Editing a minibinder against an MmcQ/YjbR family protein

The target was an MmcQ/YjbR family DNA-binding protein from Lactobacillaceae.

Target sequence: MKREKLFKFIEQKYGVLPETLWEKHPSYCVFRHNRNRKWFGIVMNVKRSSLGISQTGSEDVLDIKLDPETVEIIQNLDGFMPAYHMNKTNWISIRIGKVDDDQIFKLVDKSYKLTK

Starting binder: MKPLTDKQKEILRDYIKKHVGDNPSLKDADDVLFKVASDADDFDDETNYLLYNLTYADVAEVIRRMQ

Predicted structure:
Amino acid sequence: MKREKLFKFIEQKYGVLPETLWEKHPSYCVFRHNRNRKWFGIVMNVKRSSLGISQTGSEDVLDIKLDPETVEIIQNLDGFMPAYHMNKTNWISIRIGKVDDDQIFKLVDKSYKLTK
Amino acid sequence: MKPLTDKQKEILRDYIKKHVGDNPSLKDADDVLFKVASDADDFDDETNYLLYNLTYADVAEVIRRMQ
Repeated sequence: MKREKLFKFIEQKYGVLPETLWEKHPSYCVFRHNRNRKWFGIVMNVKRSSLGISQTGSEDVLDIKLDPETVEIIQNLDGFMPAYHMNKTNWISIRIGKVDDDQIFKLVDKSYKLTK
Repeated sequence: MKPLTDKQKEILRDYIKKHVGDNPSLKDADDVLFKVASDADDFDDETNYLLYNLTYADVAEVIRRMQ
């Protein structure tokens, strides 16, 4: 999935638009609840070498918040990684080009509900 | 954006000391912003609300005063 499809899903379902907080990282887009401002997702374009992937180029990853037991289980599955930048106990990184779109949408919804 | 209160600055300063040490630099500010936001649920509701709404400018200001 390309980030634009993910952003459209988030806007359509939650009424949430991306926010950029970093001058030096214009591709870093934060998604937070309108009511309490908690973060439930962040999308970043990241060099594959920075993710520990032996490939050139960059790709989009999505960080979401999940319960620690779920994070521990899924972080080693194909397309999932220990969280990039966010704490690794409560957050997970998803390679949105490698994981099924519907699975990503379900996980975003879990993160949204957990941070509500 | 409202300026941080003295209490809010103290909370952020203490967090930075714990996770970066006594000698932070402005190069640390981006990482502090990520860590603070990702850890914010560990505090009371008022503190968590603050930490989820920090900007780079807020973090950089506190770091400068620690140098």

All structures and effects on binding were computed with a model, and none was measured.

The first mutant changed F to M at position 34 and Y to E at position 52. The binder's F34 had rested against target W22, Y28, I42, M44 and H85, and its Y52 against target K38 and W39. So here was the deal with this mutant: it was predicted to bind worse. The model could not place it reliably, perhaps because one or both aromatic rings were needed.

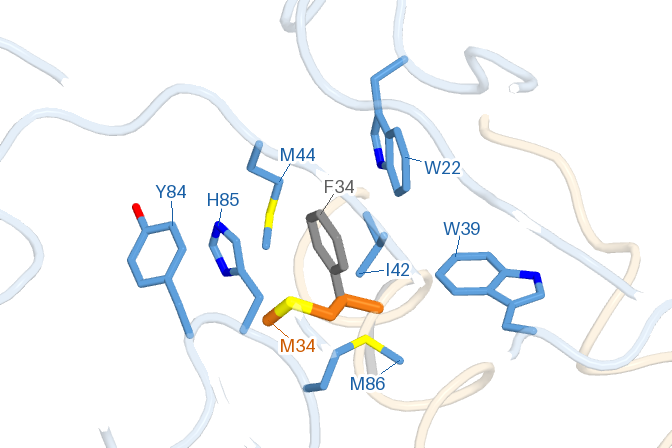
F to M at position 34, overlaid on the earlier pose, with the old side chain gray, the new one orange and target residues including W22, M44 and H85 blue. These views use one predicted model apiece and draw its polar contacts as dashes; the discussion ignores those that don't recur across predictions.

Next came K to D at position 27, S to N at position 38 and T to I at position 55. Only S38 had made steady contact, with target M86, N87 and W91. Applied to the starting binder, these edits were predicted to be roughly neutral. N38 hydrogen-bonded to target N87 but left W91, while D27 and I55 only grazed the target. Gains and losses may have cancelled, and the edits were dropped.

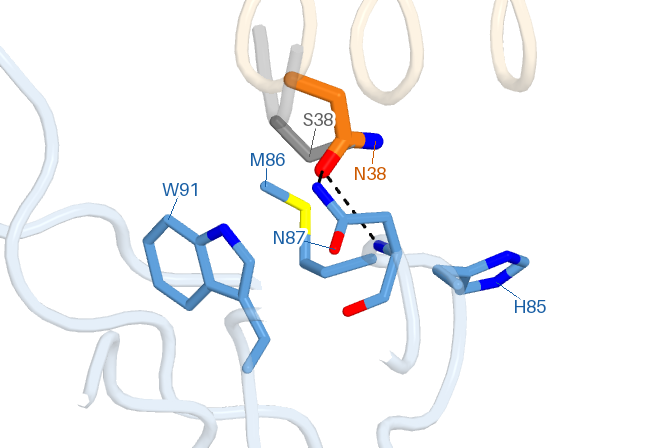
S to N at position 38, beside target M86, N87 and W91.

Another mutant paired N to D at position 23, a loop site without steady target contact, with N to S at position 53. N53 had hydrogen-bonded to target R32 and leaned on R37. Little effect on affinity was expected, so the starting design stayed. D23 made no lasting contact and S53 merely brushed those arginines, suggesting that the asparagine was dispensable.

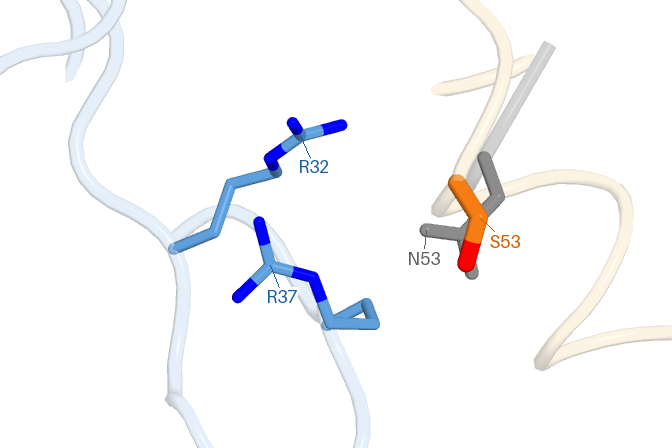
N to S at position 53, near target R32 and R37.

S to M at position 38 was then combined with N to R at position 48 and Y to K at position 49. S38 had bonded to target N87, Y49 had lain against target N36 and R37, and N48 had no regular partner. This mutant was modelled as binding worse and had no dependable bound structure. Lysine near target R37 might have been repelled, and methionine lacked serine's hydrogen-bonding hydroxyl.

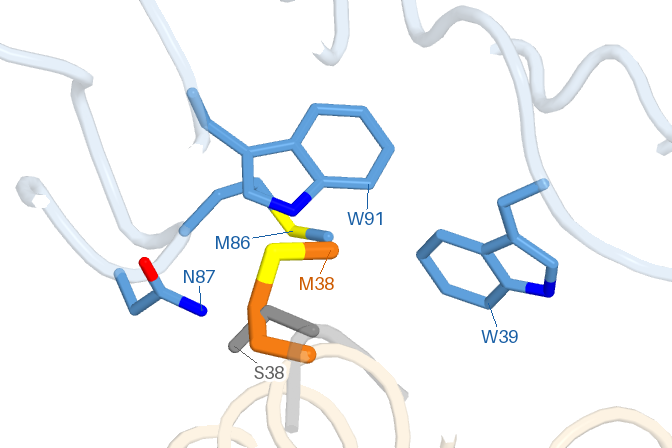
S to M at position 38, overlaid on the earlier pose near target M86, N87 and W91.

F to M at position 34 returned, now with Y to W at position 52. The original rings had met the target around W22 and W39, respectively. In this binder, the pair was predicted to be detrimental, and no clear binding arrangement emerged. Keeping an aromatic ring at position 52 was evidently not enough, though either edit could have been responsible.

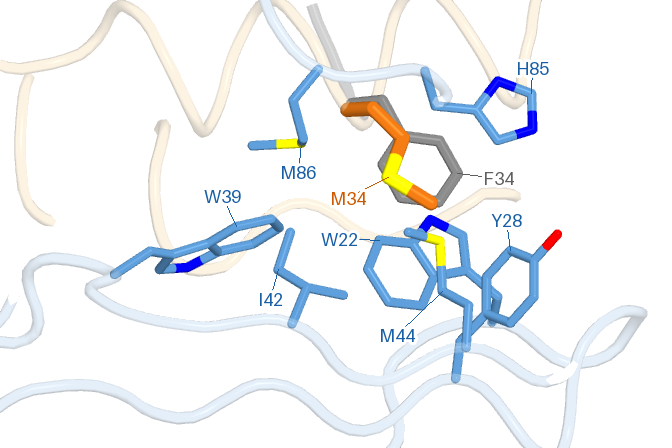
F to M at position 34, among target W22, Y28, M44 and H85.

The next mutant carried R to M at position 13, which had no steady target contact, and N to S at position 53, which had met target R32 and R37. The expected effect on affinity was beneficial, making this the best design so far. The backbones of binder S53 and L54 hydrogen-bonded to target R32, binder Y56 paired backbones with target L21, and binder D30 bonded to target W22. The smaller serine may have let the chain settle closer. However, it had brought no gain in its earlier pairing, so M13 may have contributed without touching the target.

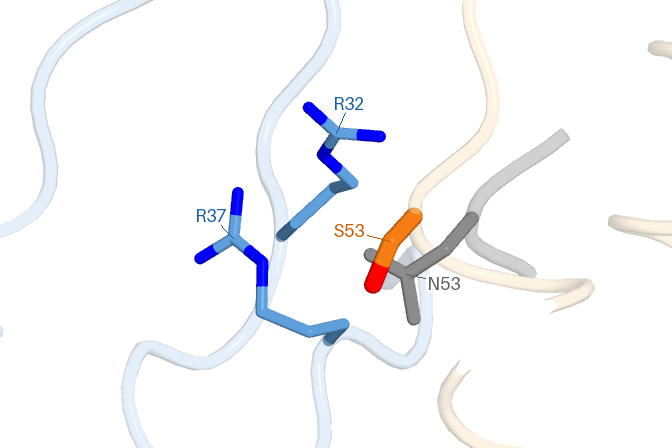
N to S at position 53, with target R32 and R37.

On this new background came Y to I at position 49 and L to V at position 54. Y49 had covered target N36 and R37, and the L54 backbone had bonded to target R32. Here the prediction was weaker binding. Neither replacement held a contact, and binder Y56 lost its bond to target L21. Isoleucine probably lacked tyrosine's reach, and branched valine may have shifted the loop.

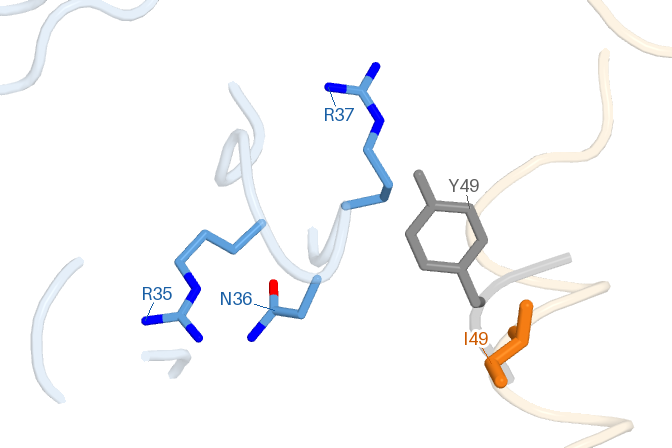
Y to I at position 49, near target R35, N36 and R37.

V to I at position 20 was tried with S to N at position 38. V20 had no stable target contact, while S38 had bonded to the backbone of target N87. Applied together, the edits were predicted to harm binding. N38 bonded to target N87 and reached M86, I20 remained unengaged, and binder D30 and Y56 lost interactions with target W22. Those losses may have outweighed the local gain.

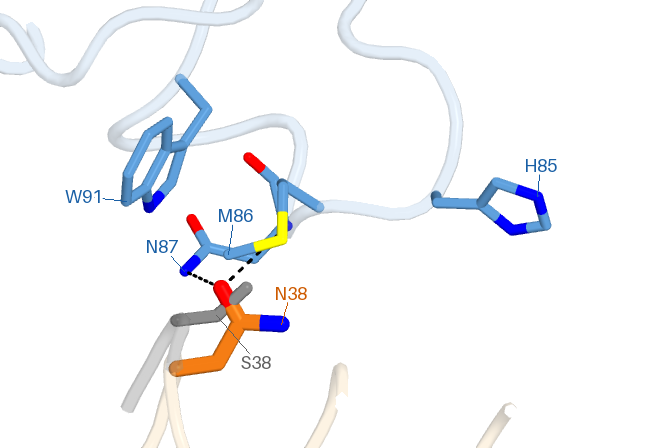
S to N at position 38, facing target H85, M86 and N87.

The following mutant changed D to I at position 30, L to T at position 33 and S to Q at position 38. D30 had hydrogen-bonded to target W22 and H25 and formed a salt bridge with K24. L33 had touched target W22, and S38 target N87. The computed effect on affinity was detrimental, and the binder's placement was uncertain. Losing both polar and hydrophobic support around target W22 was a plausible cause.

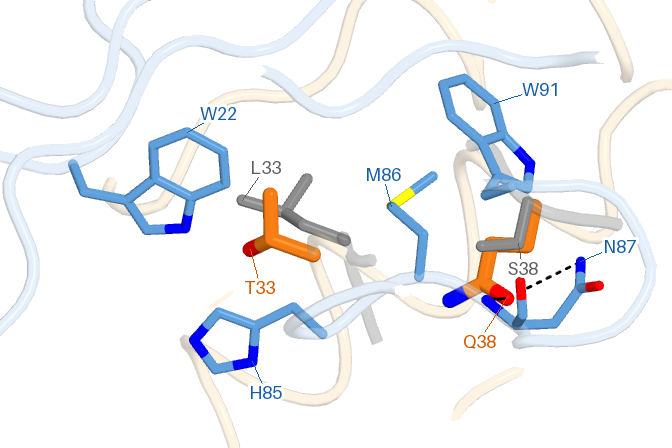
S to Q at position 38 and L to T at position 33, with target W22, M86 and N87.

S to N at position 38 next appeared with D to P at position 45 and T to I at position 55. S38 had engaged target N87, T55 had skimmed target L21, and D45 had no steady partner. This mutant was predicted to bind better and became the best design so far. N38 lay against target M86 and bonded to N87, while binder D30 gained bonds to the backbone of target E23 and K24. I55 touched the target only lightly, and P45 made no lasting contact, though it may have stiffened the binder's third helix. Since N38 had also appeared in neutral and poorer mutants, the benefit seemed to depend on the combination.

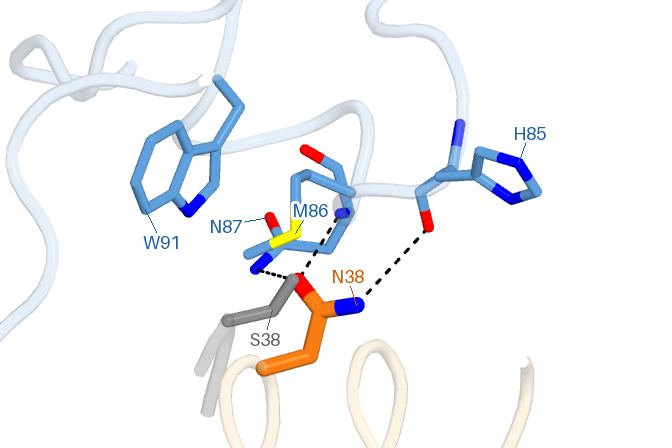
S to N at position 38, alongside target M86, N87 and W91.

With those edits retained, A to S at position 37 was paired with S to A at position 53. A37 had sat against target W39, and the S53 backbone had bonded to target R32. For this binder, the edits were predicted to be strongly detrimental, and no trustworthy complex resulted. A hydroxyl may have been unwelcome against the tryptophan ring, although the loss of serine at 53 could also have mattered.

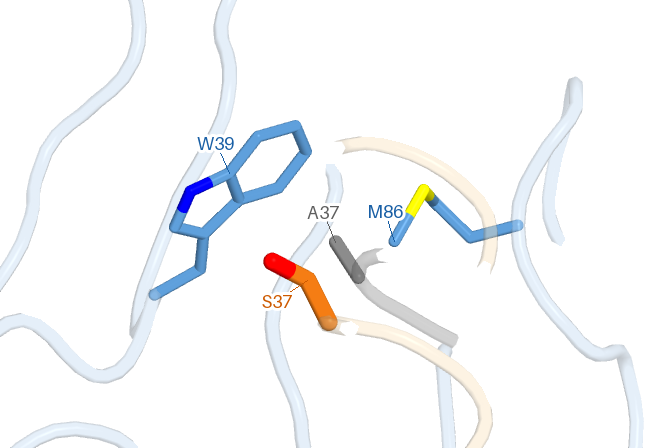
A to S at position 37, near target W39 and M86.

Then came D to Q at position 31, L to Y at position 33 and Y to S at position 49. D31 had grazed target H85, L33 had contacted target L21 and W22, and Y49 had covered target N36 and R37. The expected effect on affinity was a large loss, with no settled binding mode. Tyrosine may have crowded position 33, while serine offered little surface at 49.

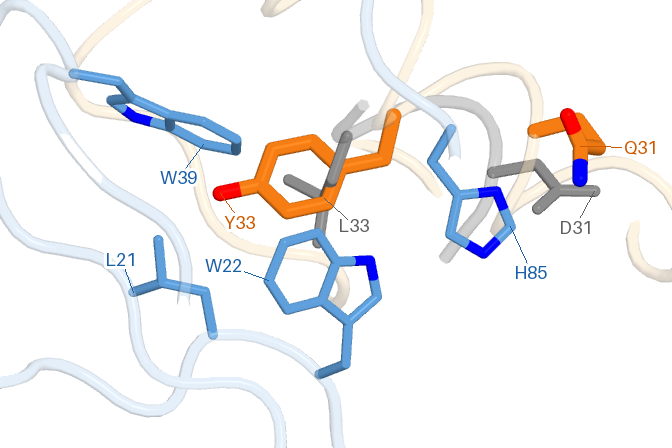
L to Y at position 33 and D to Q at position 31, with target L21, W22 and H85.

A to K at position 37 and Y to H at position 49 followed. The alanine had adjoined target W39, and the tyrosine target N36 and R37. The verdict on this mutant was far weaker predicted binding. It could not be positioned convincingly, possibly because a long, charged lysine did not fit where a methyl group had been.

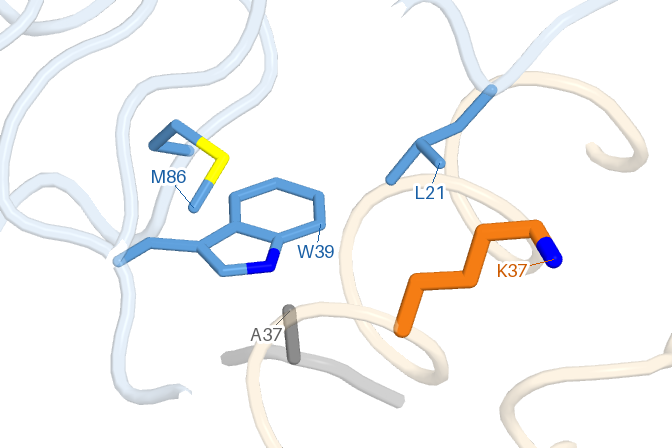
A to K at position 37, beside target L21, W39 and M86.

Another mutant combined D to P at position 30, F to L at position 34 and L to E at position 54. D30 had held the target loop from W22 to H25, F34 had met target W22, Y28, M44 and H85, and the L54 backbone had bonded to target R32. Together, these edits were predicted to be very damaging, and the bound geometry was unresolved. Proline could not supply aspartate's side-chain hydrogen bonds, and leucine probably filled the aromatic site less well.

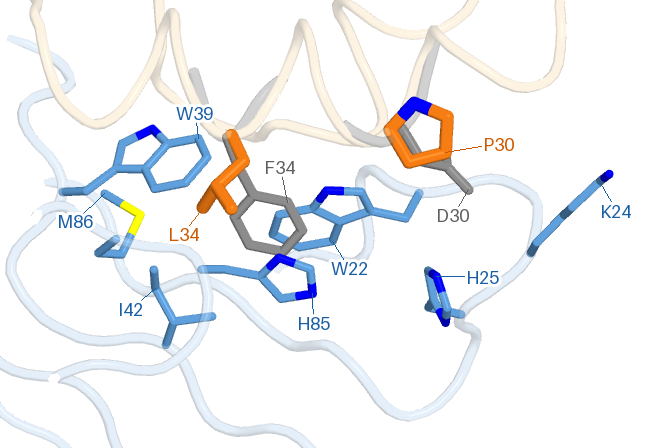
F to L at position 34 and D to P at position 30, overlaid on the earlier pose near target W22, K24, H25 and H85.

Y to F at position 52 was tested with S to R at position 53. Both old residues had bonded through their backbones to target R32, and Y52 had also bonded to target W39 and lain along R37, K38 and W39. The modelled effect on affinity was severely detrimental. F52 kept target R32 and R37 but lost K38 and W39, R53 only brushed target R32, and binder D30 lost its loop hydrogen bonds. The missing hydroxyl, or an added positive charge beside the target's arginines, might have unseated the binder.

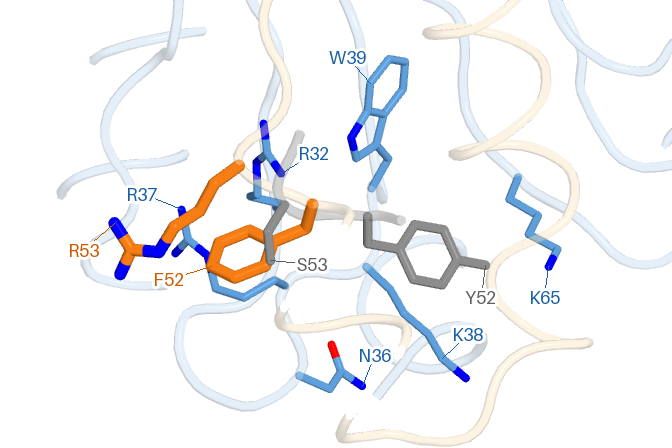
Y to F at position 52 and S to R at position 53, with target R32, R37, K38 and W39.

The next pair was L to I at position 33 and L to F at position 51. L33 had touched target L21 and W22, whereas L51 had no steady target contact. So here was the outcome: the mutant was predicted to bind far better and became the best design so far. I33 kept leucine's partners and reached target W39, as did binder F34, although binder D41 lost its salt bridge to target K38. Isoleucine's branching may have fitted the tryptophans more snugly. F51 made no lasting target contact but could have helped within the binder, and the two edits were never separated.

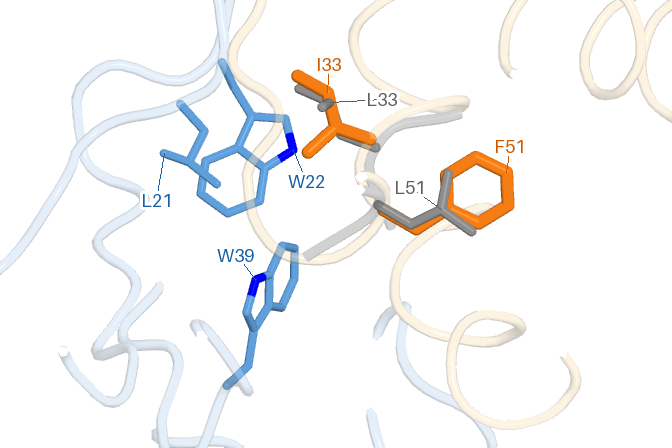
L to I at position 33 and L to F at position 51, with target L21, W22 and W39.

That design then received A to L at position 37 and Y to L at position 52. Both old residues had pressed on target W39, and Y52 also on target R37 and K38. Applied here, the edits were predicted to weaken binding greatly, leaving no reliable structure of the complex. Leucine may have been too bulky at 37 and a poor substitute for a flat ring at 52.

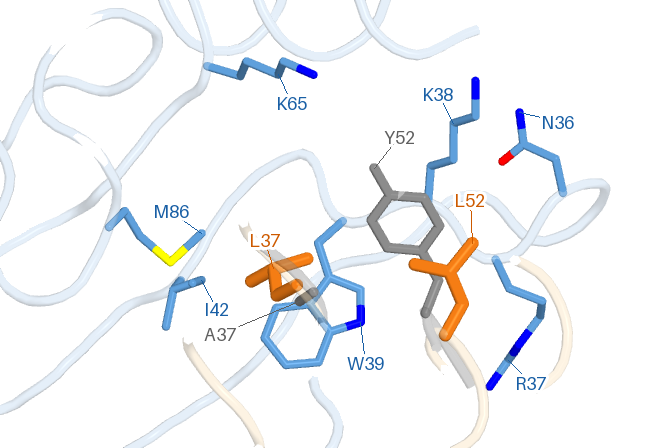
Y to L at position 52 and A to L at position 37, around target R37, K38 and W39.

F to D at position 34 was paired with Y to D at position 56. F34 had nestled among target W22, Y28, W39, H85 and M86, while Y56 had bonded to the backbone of target L21 and rested on E23. The expected effect on affinity was heavily detrimental, and the model found no convincing fit. Burying a carboxylate among aromatic rings was probably costly, and D56 may have repelled target E23.

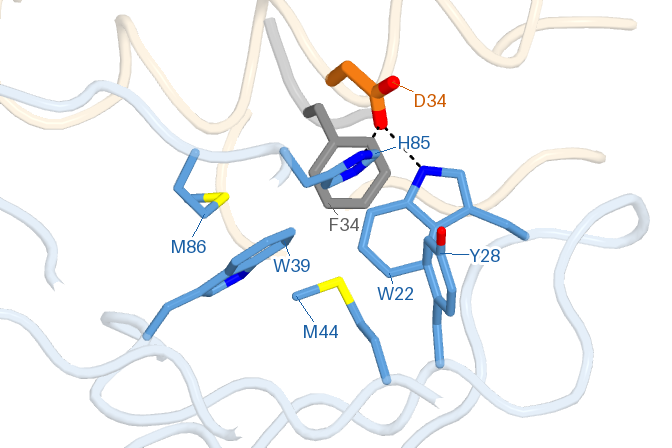
F to D at position 34, among target W22, Y28, W39 and H85.

Y to D at position 52 came with S to Q at position 53. Both original backbones had bonded to target R32, and the tyrosine had spanned target R37, K38 and W39. This mutant was predicted to bind far worse, with its position on the target left in doubt. Even beside positive residues, a negative charge apparently could not replace the ring, though the larger glutamine may have interfered too.

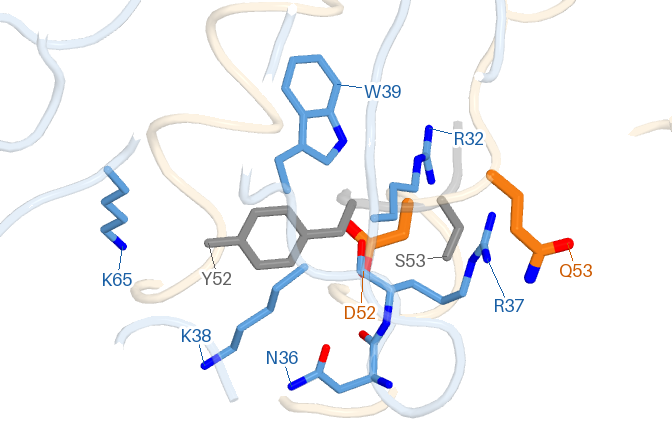
Y to D at position 52 and S to Q at position 53, near target R32, R37, K38 and W39.

The best design overall carried R to M at position 13, L to I at 33, S to N at 38, D to P at 45, L to F at 51, N to S at 53 and T to I at 55. It was predicted to bind far better than the start, with a confidently modelled interface.

Final binder: MKPLTDKQKEILMDYIKKHVGDNPSLKDADDVIFKVANDADDFDPETNYLFYSLIYADVAEVIRRMQ

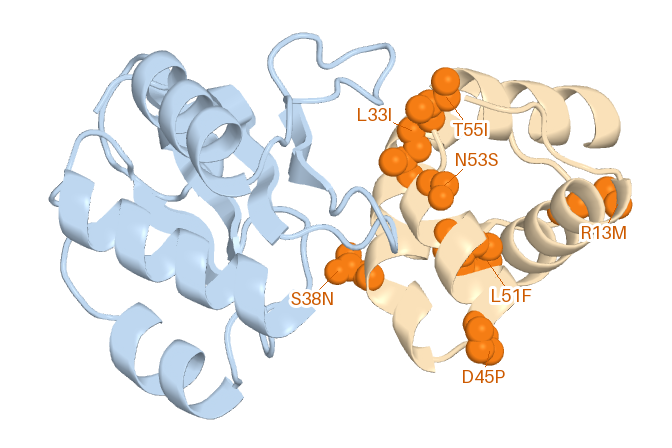
The final complex, with the target pale blue, the binder pale orange and side chains that differ from the start as orange spheres.

The predictions favored a close hydrophobic fit around target W22 and W39, supplied by isoleucine at binder position 33, phenylalanine at 34 and a small alanine at 37. They also favored tyrosines at 49 and 52, lying along the target loop from N36 to W39. Polar contacts framed this core: binder D30 held the target backbone at E23 and K24, binder N38 bonded to target H85 and N87, and binder D41 formed a salt bridge with target K65. Serine also served at 38. The backbones of binder Y52 and a compact S53 bonded to target R32, and that of binder Y56 to target L21.

The predictions disfavored mutants that replaced the rings at 34, 49 or 52, removed aspartate at 30, put a larger or polar residue at 33 or 37, or placed long side chains at 38 or 53. Because every mutant carried several edits, these preferences for single positions remained inferences.